User: My target is a bacterial N-acetyltransferase domain-containing protein: MIREIRVEDAASFLQLSKQLDEETKFMLYETGERKTTVEQQEKMVHRFIENEYATIFVAVKEERIVGFILVDGNNIQRKRHVAGIVIGILQEYSGRGIGTSLFKEVEKWARLHDVWRLELTVMAHNTRAQALL

My starting antibody Fv, numbered sequentially along each chain, is: VH: QVQLQQSRAELARPGASVKMSCKASGYGSTTKRMQWVKQRPGQALEWIGYIKMGYGTEKNNQKFKDKATLTADKSSSTAYMQLSSLTSDDSAVYYCARAIDGRIYWGQGTTLTVSS VL: DIVLTQSPAILSVTPGDSVSLSCRASQSVSSILHWYQQRSHESPRLLITYASTRASGIPSRFSGNGSGTDFTLNINSVETEDFGMYFCQQKYSEPYTFGGGTKLEIK

Predicted structure:
């Protein structure tokens, strides 16, 4: 199941983030370095949701978040048609079409928001992803 | 400094519609939503919904989905709320508000009186 | 919908008293709970964000605490300008909701 993130997802999203810290070099934190509490994660998600130029879709399996795609749009008028993306999927769930499903939801969002170009970005260069993850 | 200027008080009859406005001016990033809130005399504030000023998309409290329609004109930084099928229960002060970086700015309120 | 119950409904005090206002949520709102002051015939004014962070320009006599379902606004040494209505608001889950308010009045 693919849907937009909610504040109620914060605990599950934090667990996903911690697991991705172990599995990939794309995250900012090494294994065990992430110190975010669930309460802090809830505040971060809430602040992110209130940003009208960004969104996160999550993939849910058995009431657990197993993947995400973050869309970081631009409030600069010249770049409003371009959005950066960051994607993370648990290795256990890779190769099952989850990435394609997440990307399909981003395409729908992009059409609704007149975004014509999607660019893969790294965590080190994505300020909104860093604020959340 | 952000300022929110709301349109003047309205007097309407039952069954009519009214459209009120909230114009944002002053310094600040305007990537934030414009909130709308209802307050009847002696009653709590009620969240009506918000409009995403940049994209023009709204989210309404389910209680208000058939009552309030939220729109925006981003070129003039003005949000609009239309209330339809008015009844005396719609008599209230209506506020717009905008949250920016841990601060919130409120309009002065628009009083709507619905009377026969 | 998350219901916020404020108590007491009315609190009568003398300037200089210290008071605590309660806001109780019907389910957890984490720390995504805000406090507002509204004086007669004025728009609401933000006092506290995220349960405990004072908004810009708010005197240090105002403080907040709590998480989950139980929240408190404290006013140390009430001043004459502090009389009016106080509301809590949750933004944890839509629809966002407000408490019924506490009226702080002079004894």
């Amino acid at each position: 199941m693919i849907r937009e993130i909610r504040v109620e997802d914060a605990a599950s999203f934090l667990q996903l983030s911690k697991q991705l810290d172990e599995e990939t070099k794309f995250m900012l934190y090494e294994t065990g370095e992430r110190k975010t509490t669930v309460e802090q994660q809830e505040k971060m998600v809430h602040r992110f949701i209130e940003n009208e130029y960004a969104t996160i879709f999550v993939a849910v399996k058995e009431e657990r978040i197993v993947g995400f795609i973050l869309v970081d749009g631009n409030n600069i008028q010249r770049k409003r048609h371009v959005a950066g993306i960051v994607i993370g999927i648990l290795q256990e769930y890779s190769g099952r079409g989850i990435g394609t499903s997440l990307f399909k939801e981003v395409e729908k969002w992009a059409r609704l928001h007149d975004v014509w170009r999607l660019e893969l970005t790294v965590m080190a260069h994505n300020t909104r992803a860093q604020a959340l993850l | 400094q952000v300022q929110l200027q709301q349109s003047r008080a309205e007097l309407a009859r039952p069954g009519a519609s009214v459209k009120m406005s909230c114009k944002a001016s002053g310094y600040g990033s305007t990537t934030k939503r414009m909130q709308w809130v209802k307050q009847r005399p002696g009653q709590a504030l009620e969240w009506i919904g918000y409009i995403k000023m940049g994209y023009g998309t709204e989210k309404n409290n389910q209680k208000f989905k058939d009552k309030a329609t939220l729109t925006a004109d981003k070129s003039s930084s003005t949000a609009y709320m239309q209330l339809s099928s008015l009844t005396s229960d719609d008599s209230a002060v209506y506020y717009c508000a905008r949250a920016i970086d841990g601060r919130i700015y409120w309009g002065q309120g628009t009083t709507l009186t619905v009377s026969s | 919908d998350i219901v916020l119950t404020q108590s007491p409904a009315i609190l009568s005090v003398t300037p200089g008293d210290s008071v605590s206002l309660s806001c109780r949520a019907s389910q957890s709102v984490s720390s995504i709970l805000h406090w507002y002051q509204q004086r007669s015939h004025e728009s609401p004014r933000l006092l506290i964000t995220y349960a405990s962070t004072r908004a810009s320009g708010i005197p240090s006599r105002f403080s907040g605490n709590g998480s989950g379902t139980d929240f408190t606004l404290n006013i140390n040494s009430v001043e004459t300008e502090d009389f009016g209505m106080y509301f809590c608001q949750q933004k944890y889950s839509e629809p966002y909701t407000f408490g019924g308010g506490t009226k702080l009045e002079i004894k």

Advisor: All structures and binding effects here are computed, not measured.

User: Light-chain L:S31 hydrogen-bonds to the target's E39 and rests against it. Would ordering L:S31T give me a better binder?

Advisor: No, a predicted equivalent. Threonine only grazes E39, suggesting that this hydrogen bond is dispensable.

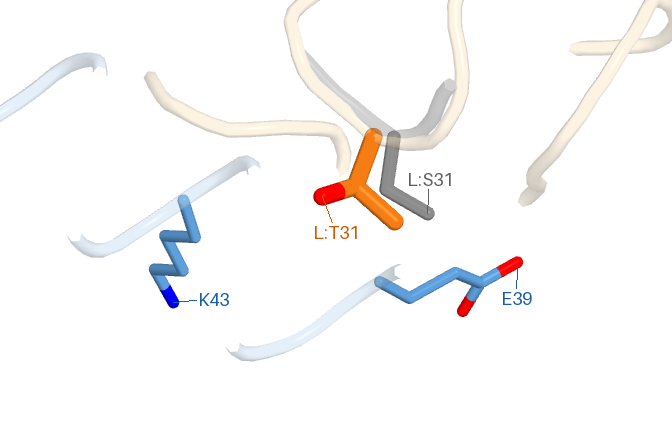
L:S31T near E39 and K43, with the old side chain gray, the new one orange and target residues, unprefixed throughout, blue. In every panel, a dashed line is a polar contact in that particular model; some don't hold up in repeat predictions, and the text doesn't count them.

User: Is L:S31P, at that same E39 contact, predicted to bind more strongly?

Advisor: No, it appears comparable. Proline lies against E39, E42 and K43, perhaps offsetting the missing hydroxyl, while L:S30 switches its hydrogen bond from E42 to E39.

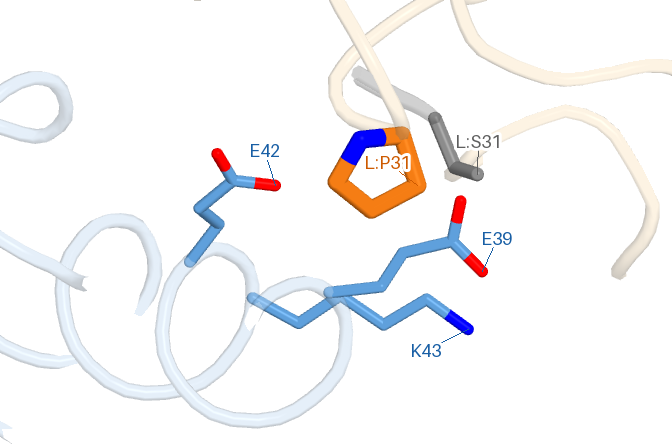
L:S31P with E39, E42 and K43.

User: L:S30 hydrogen-bonds to E42. Does L:S30T sacrifice binding strength?

Advisor: Yes, predicted strength falls. No reliable binding pose emerges, so crowding by threonine's extra methyl is only a guess.

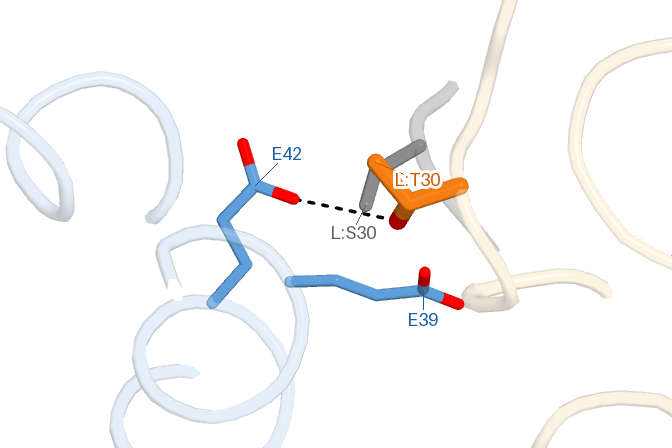
L:S30T with E39 and E42.

User: Heavy-chain H:R33 hydrogen-bonds to the I49 backbone and touches E50, while L:I32 contacts E42 and H46. Is binding lower or higher after H:R33L+L:I32L?

Advisor: Neither; it is modelled as essentially the same. H:L33 keeps only the E50 contact, L:L32 adds V7, and L:Y50 leaves R47. Gains and losses may cancel.

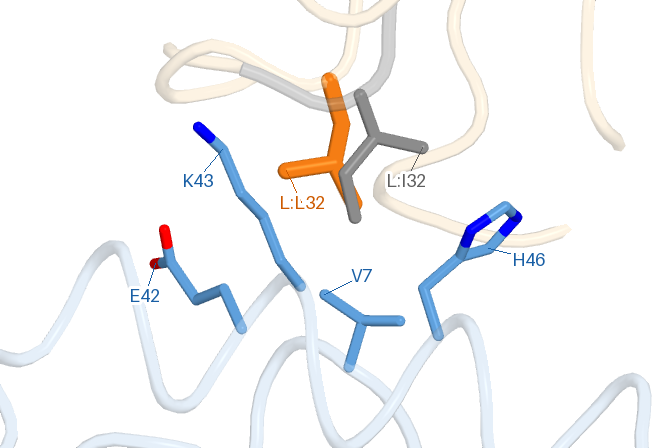
L:I32L with V7, E42, K43 and H46.

User: Would L:S30D, replacing the serine bonded to E42, give me a better binder?

Advisor: No, a far worse one is predicted, with no dependable pose. Aspartate would bring negative charge near E39 and E42, so repulsion probably compounds the loss of serine.

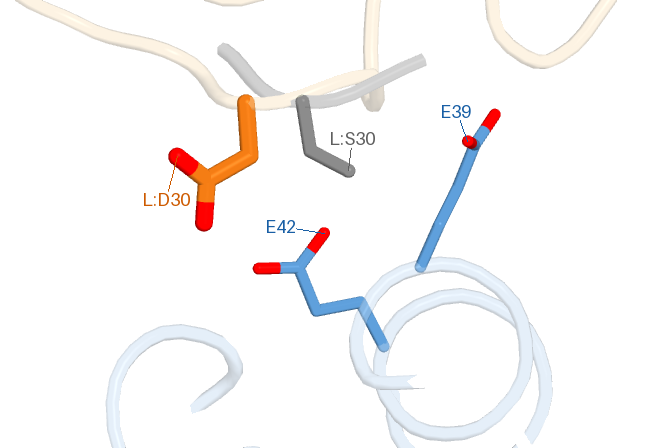
L:S30D with E39 and E42.

User: L:Y92 sits against V7 and E8. Is L:Y92F predicted to bind more strongly?

Advisor: No, it appears comparable. Phenylalanine keeps both contacts and adds E42, so the ring seems sufficient. Elsewhere, the H:G54 backbone bonds to R80 and H:T57 meets L112.

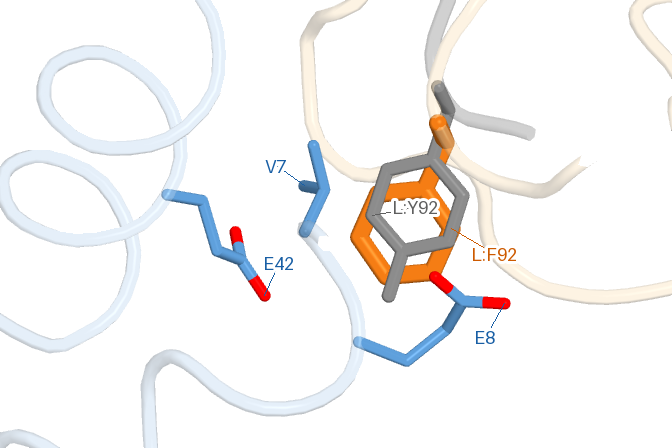
L:Y92F with V7, E8 and E42.

User: Does H:R33K, replacing the arginine that contacts I49 and E50, sacrifice strength?

Advisor: No, computed strength is preserved. Lysine, also long and positive, keeps the I49 backbone bond. It loses E50, while H:T57 gains L112, possibly compensating.

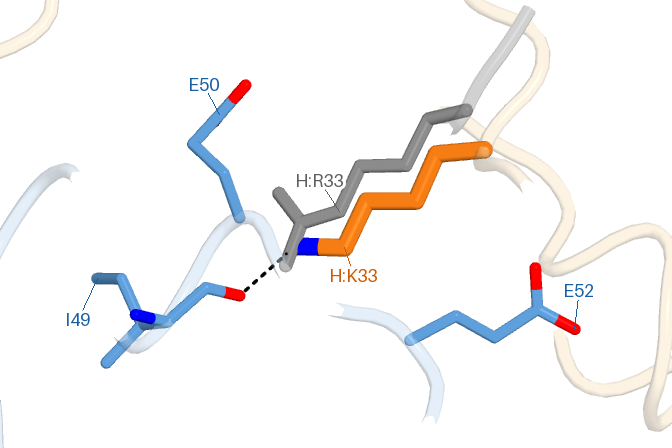
H:R33K with I49, E50 and E52.

User: Is binding lower or higher after L:S31Q, at the serine bonded to E39?

Advisor: Neither, by prediction. Glutamine also hydrogen-bonds to E39. With threonine and proline tolerated too, this position seems undemanding.

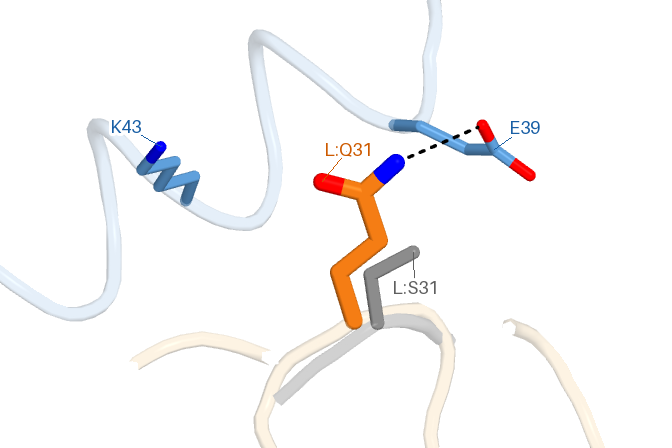
L:S31Q with E39 and K43.

User: Back at the arginine beside I49 and E50, would H:R33H give me a better binder?

Advisor: No, an equivalent one is expected. Histidine touches E50 and E52, and its backbone bonds to E52. The I49 bond goes, as does the L:Y50 contact with R47. Arginine apparently isn't essential in this pose.

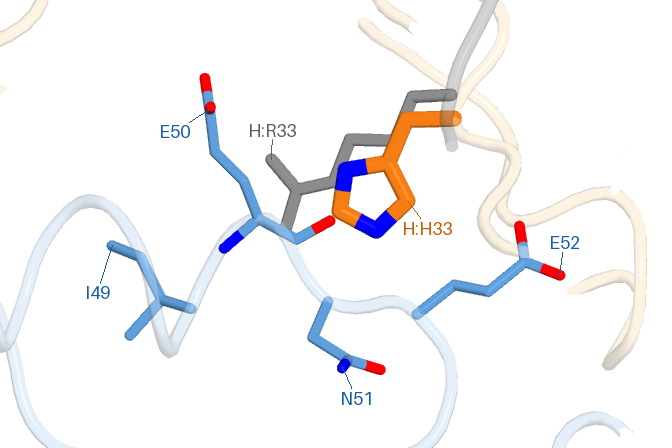
H:R33H with I49, E50, N51 and E52.

User: H:T30, in CDR-H1, has no consistent target contact. Is H:T30R predicted to bind more strongly?

Advisor: Yes, it appears stronger, and this design replaces the start as the baseline. Arginine lies against R80 despite their like charges, and the pose shifts. H:K32 gains hydrogen bonds to the I49 and A54 backbones, H:R33 forms a salt bridge with E4, and H:Y55 leaves H113. The benefit probably comes from this rearrangement more than from the arginine pairing.

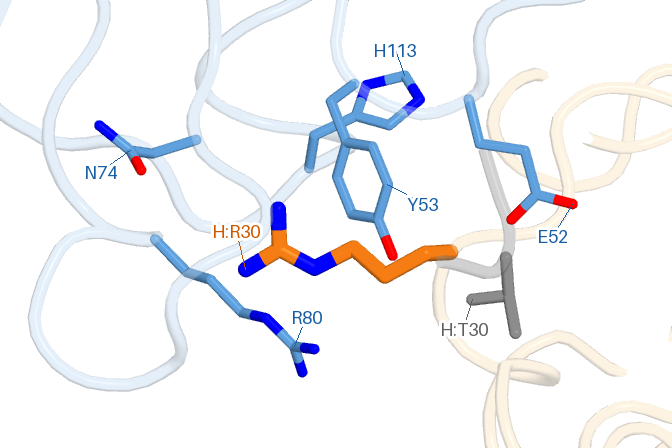
H:T30R with E52, Y53, N74, R80 and H113, the old binder superimposed on the new pose.

User: L:S30 bonds to E42, and L:E94 just brushes E8. Does adding L:S30I+L:E94K sacrifice strength?

Advisor: Yes, predicted strength drops sharply, leaving no trustworthy pose. The earlier L:S30 replacements make isoleucine a suspect, but its effect cannot be separated from the charge reversal in CDR-L3.

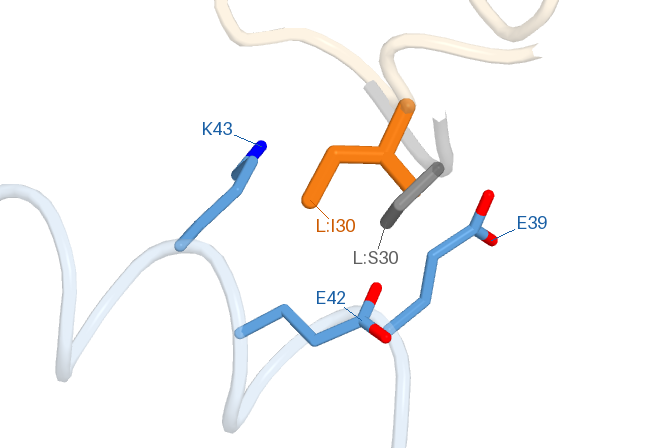
L:S30I with E39, E42 and K43.

User: H:R30 now rests against R80. Is binding lower or higher after H:R30P?

Advisor: Lower, in the prediction. Proline scarcely reaches E52, and the salt bridge from H:R33 to E4 disappears. Arginine, which stays, may support the pose that allows that bridge.

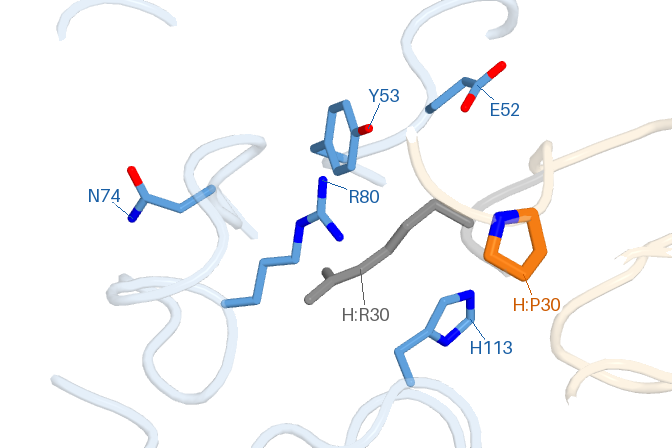
H:R30P with E52, Y53, N74, R80 and H113.

User: H:A99, in CDR-H3, touches E50. Would ordering H:A99K give me a better binder?

Advisor: No, a worse one is predicted. Lysine does form a salt bridge with E50, but the pose moves, breaking the links from H:K32 to A54, H:R33 to E4 and framework H:K74 to L112. Accommodating the longer side chain seems to cost more than the charge pair returns.

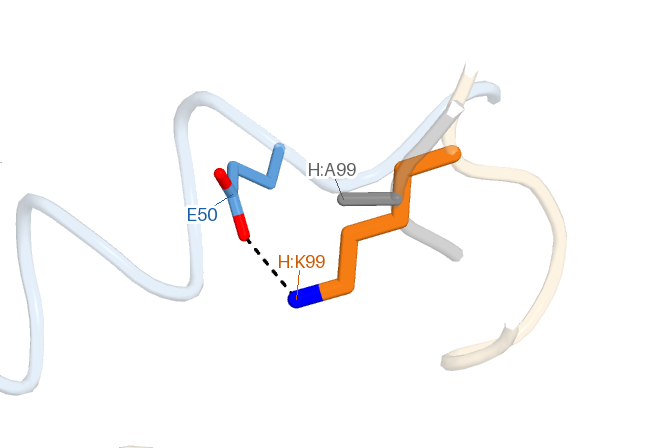
H:A99K with E50.

User: H:G54, in CDR-H2, makes only glancing contact with L112. Is H:G54A predicted to bind more strongly?

Advisor: Yes, it appears stronger and joins the baseline. Alanine settles against the helical residues L112 and H113. Its methyl probably fills a small gap, and replacing glycine may also steady the loop.

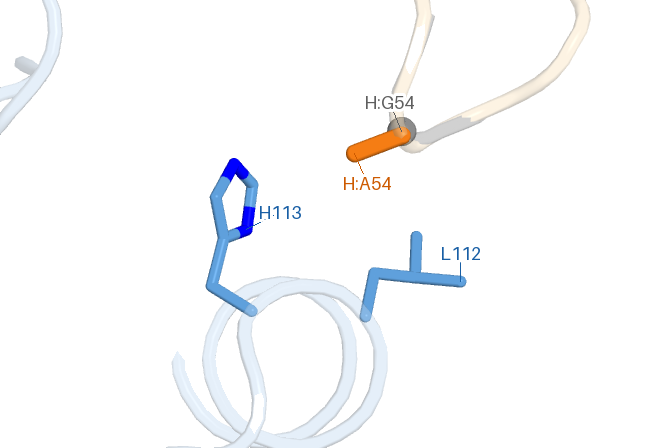
H:G54A with L112 and H113.

User: H:T31 grazes E52, while H:I100 lies against it. Does H:T31V+H:I100L sacrifice strength?

Advisor: No, predicted strength improves, and both enter the baseline. H:V31 still hardly meets E52, H:L100 contacts E52 and now Y53, and the H:K32 backbone gains a bond to E52. Leucine's shape may suit the aromatic ring, but neither replacement can be credited alone.

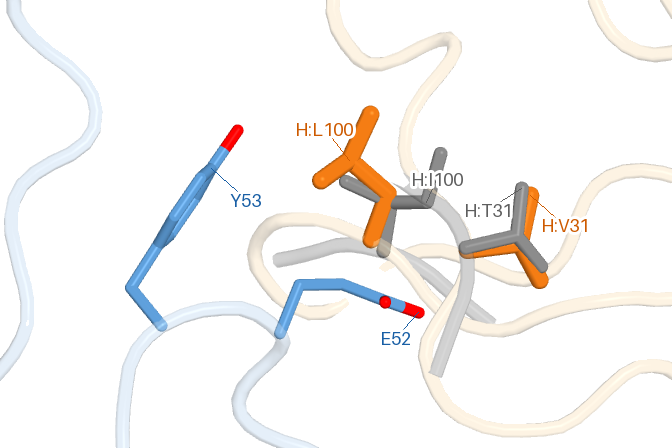
H:T31V+H:I100L with E52 and Y53.

User: L:S31 still hydrogen-bonds to E39. On this baseline, is binding lower or higher after L:S31T?

Advisor: Neither; computed binding is essentially unchanged, so serine stays. Threonine touches E39 without the hydrogen bond, which again looks optional.

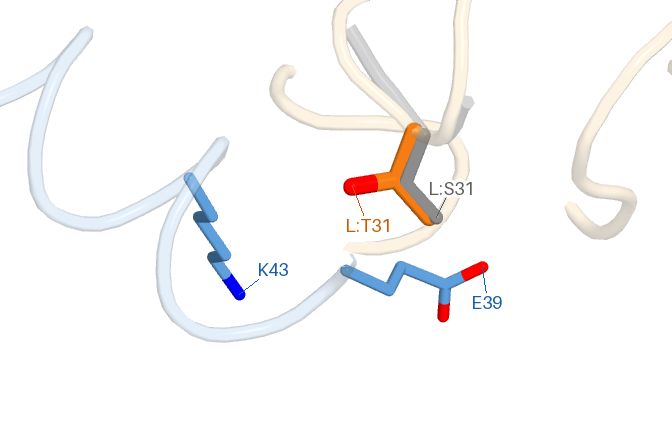
L:S31T with E39 and K43.

User: H:S29 has no lasting target contact. Would changing it along with that E39 partner, as H:S29T+L:S31T, give me a better binder?

Advisor: No, a predicted equivalent. H:T29 finds no steady partner either, and L:T31 again rests on E39, so the interface seems to gain little.

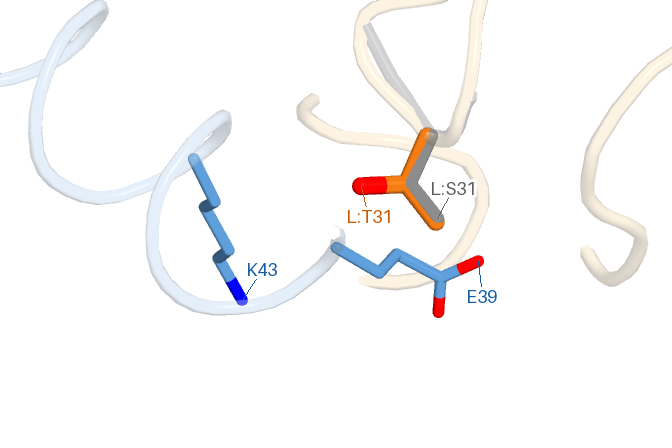
L:S31T beside E39 and K43.

User: Which design comes out best overall?

Advisor: H:T30R+H:T31V+H:G54A+H:I100L, with the light chain unchanged. It has a confidently modelled interface and is predicted to bind far better than the start: VH: QVQLQQSRAELARPGASVKMSCKASGYGSRVKRMQWVKQRPGQALEWIGYIKMAYGTEKNNQKFKDKATLTADKSSSTAYMQLSSLTSDDSAVYYCARALDGRIYWGQGTTLTVSS VL: DIVLTQSPAILSVTPGDSVSLSCRASQSVSSILHWYQQRSHESPRLLITYASTRASGIPSRFSGNGSGTDFTLNINSVETEDFGMYFCQQKYSEPYTFGGGTKLEIK

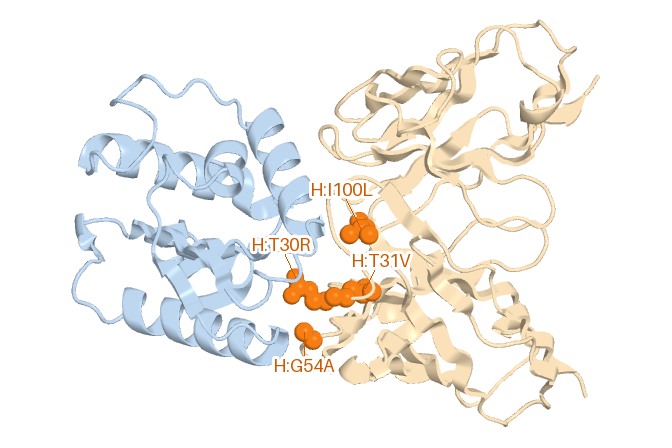
The final complex, with the target pale blue, the binder pale orange and side chains that differ from the start as orange spheres.

User: What does this target want from a binder?

Advisor: The predictions favor positive charges and hydroxyls facing its glutamates. H:R33 and H:K52 pair with E4, H:R98 with E52 and L:K91 with E50, while light-chain serines hydrogen-bond to E8, E39 and E42. H:K32 holds the backbone of I49, N51 and A54. Aromatic rings cover the helices, with L:Y50 against K43, H46 and R47, and H:Y55 against K108 and L112.

They also favor arginine at H:30, which ends up against H113, alanine at H:54 beside L112 and H113, and leucine at H:100 by Y53, together with valine at H:31. L:31 tolerates varied side chains, as does H:33 in the starting pose, where phenylalanine also serves at L:92.

They disfavor proline at H:30, lysine in place of the small H:A99, and every design here that replaces L:S30. Keep that serine, and above all avoid negative charge there, beside E39 and E42.